# Fitting a minibinder to a Rhizobiaceae transfer agent protein

This site on a Rhizobiaceae transfer agent protein poses a mixed chemical problem. A hydrophobic surface formed by helices lies beside a polar, acidic edge, and a binder has to cover the first without leaving buried polar groups unpaired on the second.

Target sequence: MANSNRGSVSLKAGDKEYTLSFSVNALCELEDAFGMPIQKIGSIFNDAENITVKDVRKLICAALHDHHPEVEINEAGKIATDAGLPSCMEKIGKAFQLAFPEARGNANPRIARSSAR

Starting binder, 75 residues: PSRRERIEAARRVAEATPRSPPEELERRMEEVLRALGRPPYLLGFYIIGMYLSGRGETLREHFLRIERRLLRRAA

The predicted pose of the binder on its target:
Amino acid sequence: MANSNRGSVSLKAGDKEYTLSFSVNALCELEDAFGMPIQKIGSIFNDAENITVKDVRKLICAALHDHHPEVEINEAGKIATDAGLPSCMEKIGKAFQLAFPEARGNANPRIARSSAR
Amino acid sequence: PSRRERIEAARRVAEATPRSPPEELERRMEEVLRALGRPPYLLGFYIIGMYLSGRGETLREHFLRIERRLLRRAA
Repeated sequence: MANSNRGSVSLKAGDKEYTLSFSVNALCELEDAFGMPIQKIGSIFNDAENITVKDVRKLICAALHDHHPEVEINEAGKIATDAGLPSCMEKIGKAFQLAFPEARGNANPRIARSSAR
Repeated sequence: PSRRERIEAARRVAEATPRSPPEELERRMEEVLRALGRPPYLLGFYIIGMYLSGRGETLREHFLRIERRLLRRAA
């Protein structure tokens, strides 16, 4: 799953496999898609039990573009449908955790835990 | 055991390990989500919401606030 490359996860959709990650560019896309600064998007995630299908489509589309730049929003919706909403949500969350190491542990005190690793 | 009883058990586990490493706090939140009948994938979103919000709270504080909201809505 997590590969040797940092910050990415695999999502299976039917017979295809996609690589999801959230770079700075992907975060900028989220700001554009949601119409709000990234900090305010955090409030959507804090209420994730009410997240909408439209929100998931925006998230998966942005997460796809780092490695699949040609995917458009409608195709991202098909990929999400083929993968299934629960799987998409799980993988999106994981991709975020890998992209933001402090958030993964929360306090994941990488500084405290480690050194060069 | 009823759903409420499972929620109380999960809450007791969380309270009994106040200095848990972040990975254990995440696992306990997964248990709380399951006890409430919620998908565990929400965990990643709650973590990211904390990080993106930039409020400086600990993971425990953040999860307790979310847990309380979820319990309120389940009641």

The binder lays its third helix against target Ile38, Phe45, Met89 and Phe96, while its fourth helix faces target Asn46, Asp47 and Glu49. All structures and binding outcomes here are computed, with no measured affinities behind them. Each mutant is compared with its parent, the best design up to that point.

## 1. Leucine in place of Tyr46

Binder Tyr46, on the third helix, rests against target Asn46 and Ala48 and hydrogen-bonds to target Glu49. The leucine mutant is predicted to bind less tightly than the parent. It has no reliable pose to inspect, but losing the ring and its hydroxyl is a plausible cause.

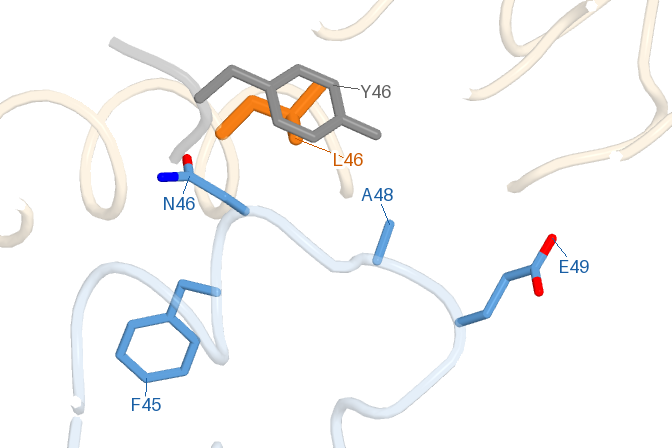
Leucine (orange) in place of binder Tyr46 (gray), with target Asn46, Ala48 and Glu49 in blue. Dashes in these pictures mark polar contacts in a single prediction; only those that persist from model to model count as bonds in the text.

## 2. Glutamine in place of Arg73

From the fourth helix, binder Arg73 forms salt bridges with target Asp47 and Glu49. For glutamine, the computed verdict is neutral, and the parent stays. The new side chain only grazes target Glu49 and the binder shifts, suggesting that these bridges add little net benefit, perhaps because water competes for them.

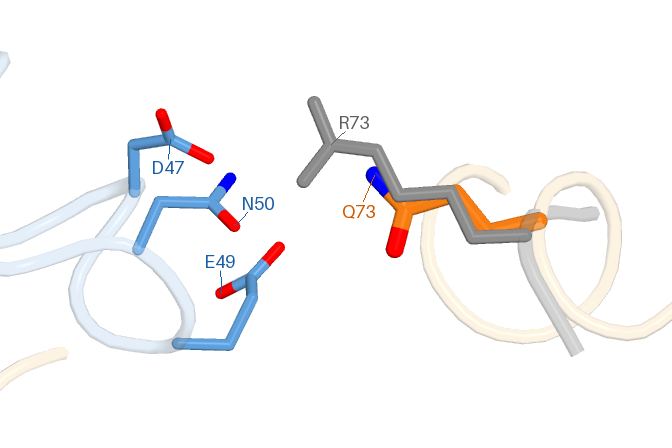
Glutamine in place of binder Arg73, near target Asp47, Glu49 and Asn50.

## 3. Leucine in place of Arg69

A turn away, binder Arg69 pairs with the same acids and also hydrogen-bonds to the backbone of target Asn46. In predicted binding, this mutant underperforms the parent. Leucine finds no lasting partner, and the shifted binder loses other contacts with target Glu49 and Glu90. The backbone bond may make this arginine a better anchor than binder Arg73.

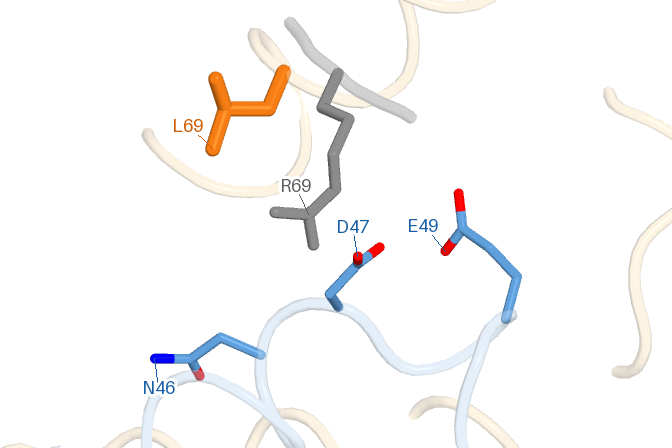
Leucine in place of binder Arg69, with target Asn46, Asp47 and Glu49.

## 4. Phenylalanine in place of Leu52

Binder Leu52, late in the third helix, nestles among target Ile38, Gly42, Phe45 and Phe100. The modelled interaction loses strength against the parent. The ring contacts target Ile38 and Phe96, the pose moves, and binder Ser53 loses its bond to target Asn46. The pocket probably accommodates an aromatic ring poorly.

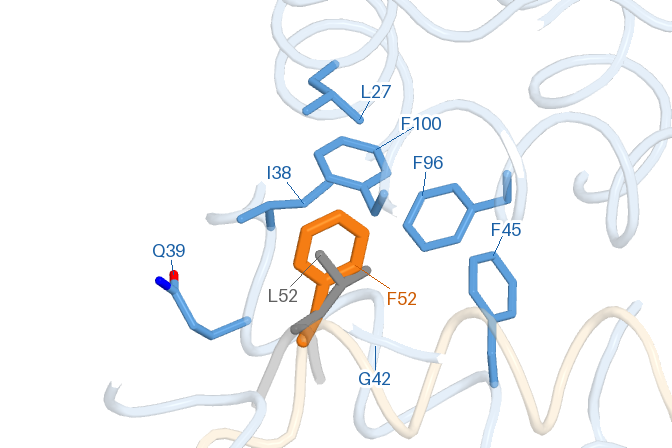
Phenylalanine in place of binder Leu52, among target Ile38, Gly42, Phe45, Phe96 and Phe100.

## 5. Phenylalanine in place of Ser53

Next door, binder Ser53 hydrogen-bonds to target Asn46. Frankly, this mutant looks like a large step backward in the prediction. No dependable pose emerges, so I can only infer that a bulky ring without a hydrogen-bonding group suits this polar spot badly.

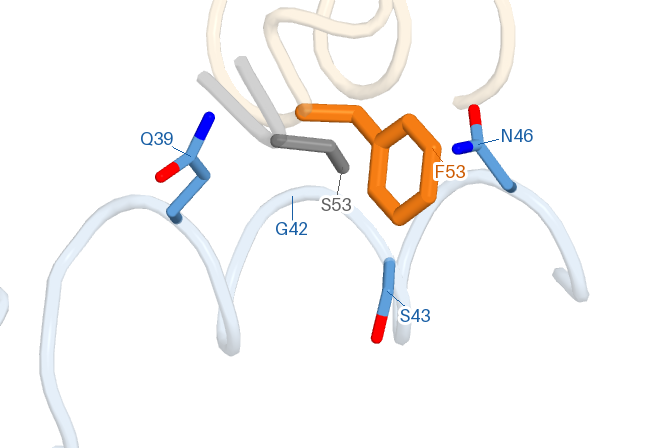
Phenylalanine in place of binder Ser53, near target Gly42, Ser43 and Asn46.

## 6. Isoleucine in place of Phe45

Binder Phe45, midway along the third helix, touches the target's own Phe45, Ala48, Met89, Ile92 and Gly93. The isoleucine mutant is expected to bind less tightly than the parent. Its placement is uncertain, but branching at the beta carbon may suit the helix or the local packing poorly.

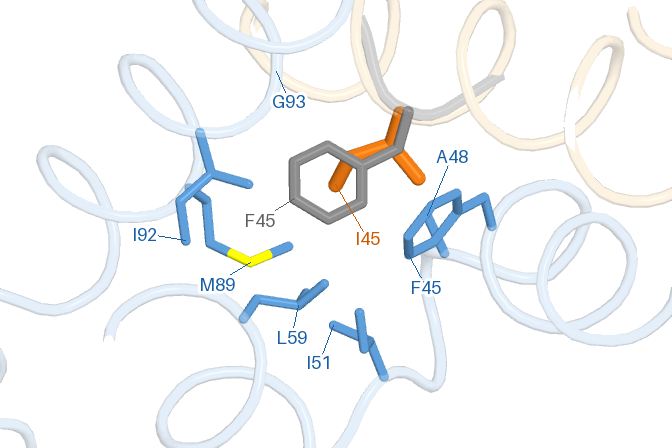
Isoleucine in place of binder Phe45, laid onto the parent's pose beside target Phe45, Ala48 and Met89.

## 7. Glutamine in place of Glu26

Binder Glu26 sits on the second helix, with no persistent target contact. For glutamine, the predicted verdict is unfavorable. The mutant cannot be placed reliably, and the parent's contacts do not explain why removing this charge matters.

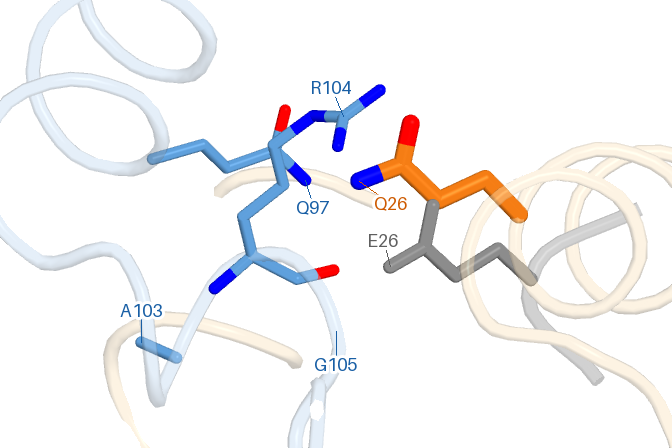
Glutamine in place of binder Glu26, laid onto the parent's pose near target Gln97, Ala103 and Arg104.

## 8. Glutamate in place of Ser53

The parent is still the starting design, whose Ser53 bonds to target Asn46. In computed binding the glutamate mutant outperforms it and becomes the parent. Binder Glu53 lies against target Gly42 and Ser43 and hydrogen-bonds to target Ser43 and Asn46. As the pose adjusts, the backbone bond to target Asn46 passes from binder Met50 to Gly49. Glutamate's reach across this polar patch probably outweighs the packing lost at target Gln97 and Phe100.

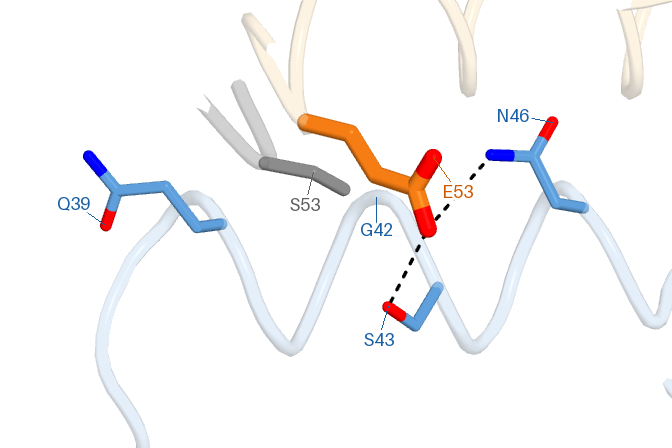
Glutamate in place of binder Ser53, with target Gly42, Ser43 and Asn46.

## 9. Glutamate in place of Pro18, phenylalanine in place of Val32 and Met50

Binder Pro18 and Val32, on the first and second helices, make no sustained target contact, while Met50 on the third brushes target Asn46. The predicted interaction gains strength over the parent, and all three mutations carry forward. Of these, only Phe50 reaches the target, at Asn106 and Ala107. Elsewhere, contacts form with target Leu59 and Phe96 as some with target Glu49 and Phe45 lapse. The added packing may help, but no single mutation can be credited.

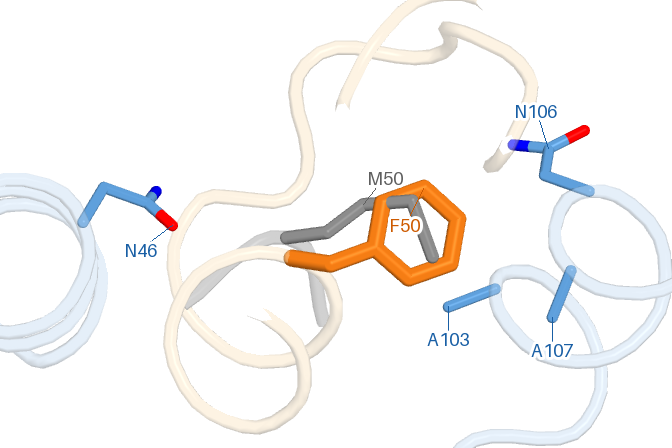
Phenylalanine in place of binder Met50, near target Asn46, Ala103, Asn106 and Ala107.

## 10. Asparagine in place of Glu53

Binder Glu53 now links target Ser43 and Asn46. As modelled, asparagine looks like a major setback. It bonds only to target Ser43, and binder Gly49 loses its backbone bond to target Asn46. The shorter, neutral side chain seems unable to hold this network together.

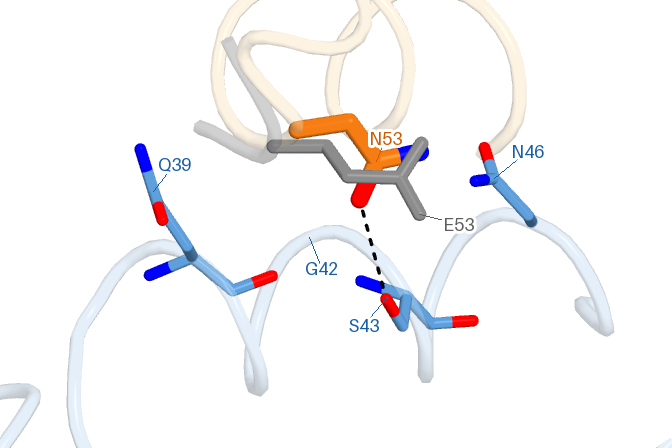
Asparagine in place of binder Glu53, beside target Ser43 and Asn46.

## 11. Leucine in place of Glu53, tryptophan in place of Leu59, tyrosine in place of Arg73

Binder Glu53 bonds to target Ser43 and Asn46. On the binder's fourth helix, Leu59 touches target Ala107 and shares a backbone bond with target Asn106, while Arg73 pairs with the acidic loop. This mutant is predicted to bind far less tightly than the parent. Binder Leu53 keeps contact but makes no hydrogen bonds, Trp59 still meets target Ala107, and Tyr73 disengages. I suspect the lost bonds at position 53, though the effects cannot be separated.

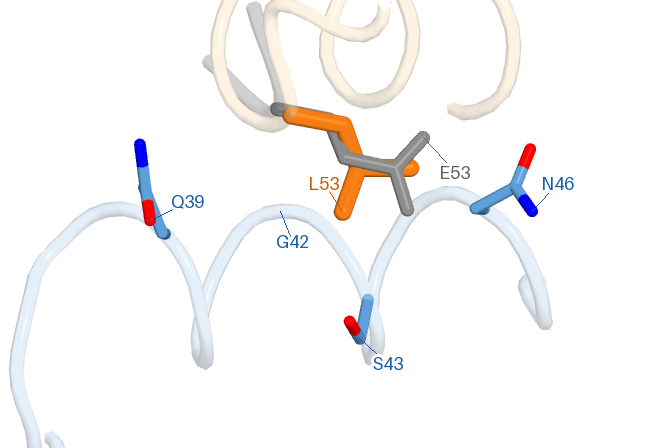
Leucine in place of binder Glu53, with target Gly42, Ser43 and Asn46.

## 12. Serine in place of Glu53

This mutation restores the binder's original residue where glutamate spans target Ser43 and Asn46. The computed verdict is unfavorable. Serine merely skims the patch and the backbone bond from binder Gly49 disappears. A new salt bridge from binder Arg38 to target Glu49 apparently cannot compensate.

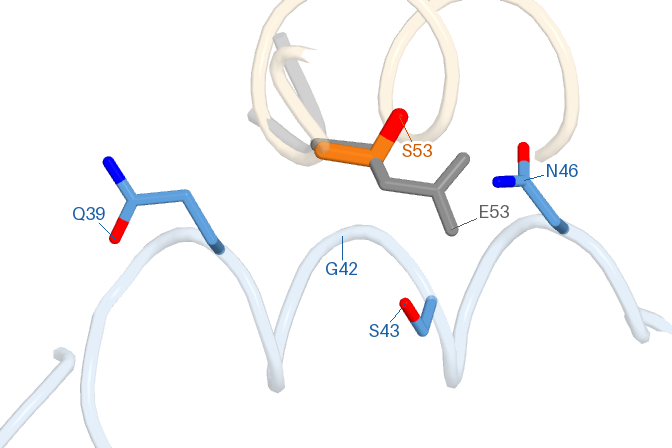
Serine in place of binder Glu53, near target Gln39, Gly42, Ser43 and Asn46.

## 13. Tyrosine in place of Gly44

Binder Gly44, on the third helix, scarcely reaches target Met89. The tyrosine mutant outperforms the parent in predicted binding and replaces it. The ring covers target Met89, Glu90 and Gly93, and binder Leu52 regains contact with target Phe45. The target's glycine likely leaves an open shelf for a ring, and replacing the binder's glycine may also steady its helix.

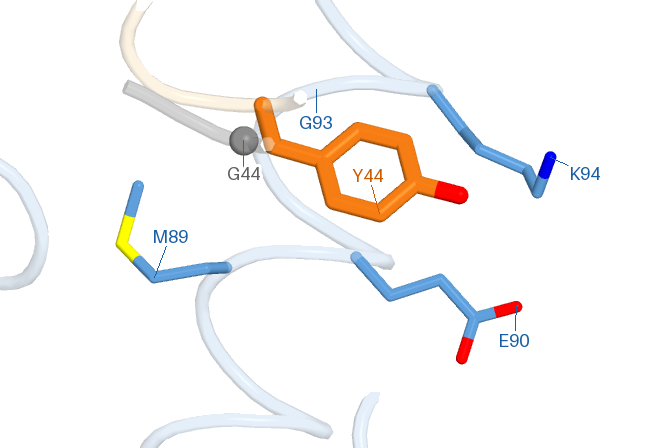
Tyrosine in place of binder Gly44, with target Met89, Glu90, Gly93 and Lys94.

## 14. Proline in place of Glu53

In the new parent, binder Glu53 retains its bonds to target Ser43 and Asn46. With proline, the modelled interaction loses a great deal of strength. The residue only brushes target Gln39 and Gly42, and hydrogen bonds from binder Tyr46 and Gly49 vanish too. Proline has no polar side chain and probably distorts the helix as well.

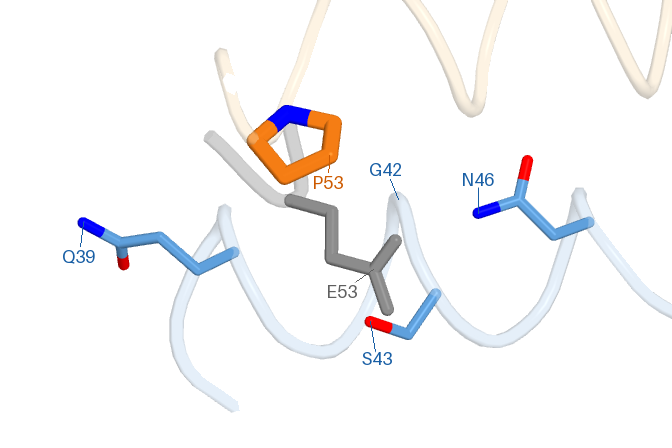
Proline in place of binder Glu53, near target Gln39, Gly42, Ser43 and Asn46.

## 15. Arginine in place of Leu25, methionine in place of Leu42, tryptophan in place of Leu52

Binder Leu25, on the second helix, grazes target Gly105, and Leu42, on the third, grazes target Ala48. Binder Leu52 sits among target Ile38, Gly42, Phe45 and Phe96. In the prediction, this looks like a big step backward. Binder Arg25 has no stable contact, Met42 settles on target Ala48, and Trp52 adds target Leu27, but the pose shifts. Crowding at position 52 would fit the phenylalanine result, although tryptophan is not tested alone.

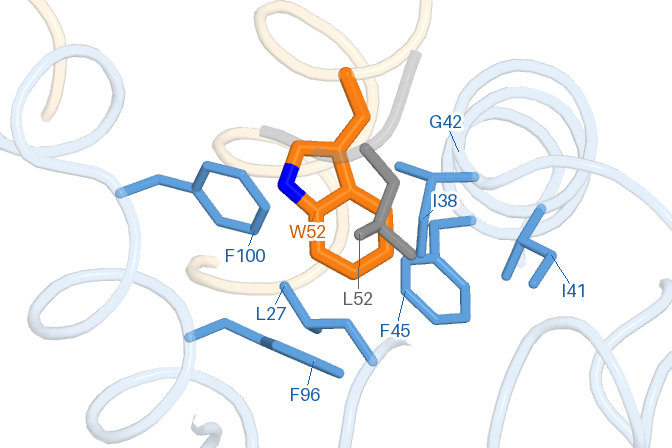
Tryptophan in place of binder Leu52, among target Leu27, Ile38, Phe45 and Phe96.

## 16. Methionine in place of Phe45

Binder Phe45 now contacts target Phe45, Ala48, Ile51, Val56 and Met89. The methionine mutant is expected to bind about as well as the parent, which is retained. Methionine keeps these partners except target Phe45, suggesting that a flexible hydrophobic chain can stand in for the ring.

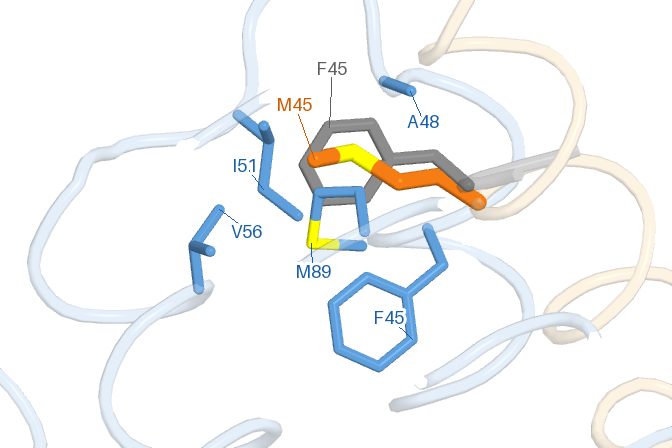
Methionine in place of binder Phe45, with target Ala48, Ile51, Val56 and Met89.

## 17. Leucine in place of Phe45

Here the same binder ring, lodged against target Phe45, Val56 and their neighbors, gives way to leucine. The predicted verdict is favorable, and this mutant becomes the parent. Leucine touches just target Ala48, Ile51 and Met89, but binder Arg38 and Leu42 now meet target Glu49, the arginine bonding to its backbone. A compact side chain may let that loop sit closer. Leucine also lacks isoleucine's beta branch, though that mutant had a different parent.

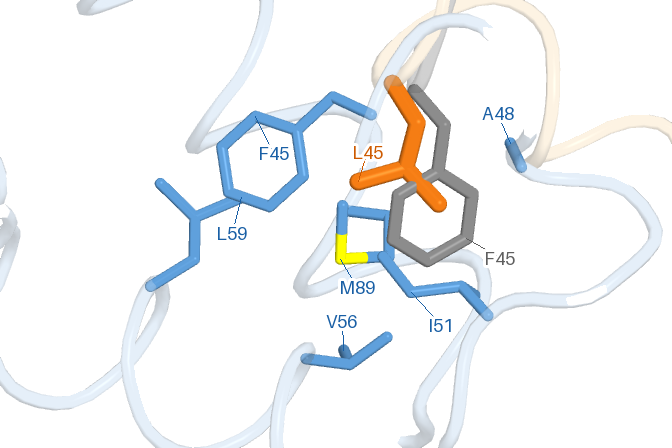
Leucine in place of binder Phe45, with target Ala48, Ile51 and Met89.

## 18. Aspartate in place of Glu53

Binder Glu53 still lies along target Gly42 and bonds to target Ser43 and Asn46. With aspartate, the computed interaction is much weaker than the parent's. The residue bonds only to target Asn46, and although binder Arg69 regains its bridge to target Asp47, charge without reach seems insufficient. The contacts do not explain why aspartate and asparagine cost more than serine.

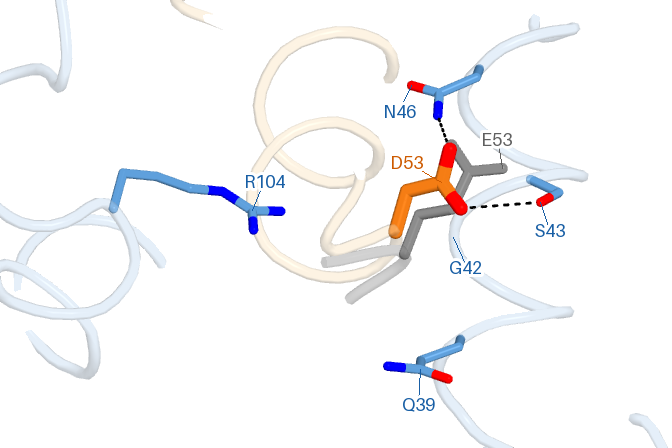
Aspartate in place of binder Glu53, near target Ser43, Asn46 and Arg104.

## What the target asks of a binder

The best design is mutant 17, predicted to bind far better than the start, with a confidently modelled interface. It carries glutamate in place of Pro18 and Ser53, phenylalanine in place of Val32 and Met50, tyrosine in place of Gly44, and leucine in place of Phe45.

Final sequence: PSRRERIEAARRVAEATERSPPEELERRMEEFLRALGRPPYLLYLYIIGFYLEGRGETLREHFLRIERRLLRRAA

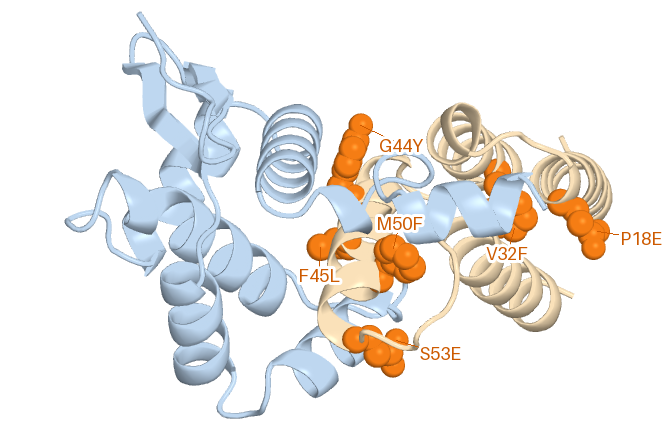
The final complex, with the target in pale blue, the binder in pale orange and side chains changed from the start as orange spheres.

On the hydrophobic surface, the predictions favor a third helix with carefully sized side chains: tyrosine at binder position 44 to cover target Gly93, and leucine at 45 and 52. They argue against isoleucine at 45 and aromatic bulk at 52. Binder Phe50 adds packing, but is supported only as part of a combination.

On the polar edge, they favor hydrogen bonds around target Ser43, Asn46 and Glu49. That means keeping binder Tyr46 and Arg69, whereas Arg73 tolerates glutamine. Binder Glu26, which bonds to target Gln97 in the final model, also appears worth keeping. The clearest predicted preference is glutamate at binder position 53, long and polar enough to join target Ser43 and Asn46. Shorter polar residues, hydrophobic side chains and proline are the ones to avoid there.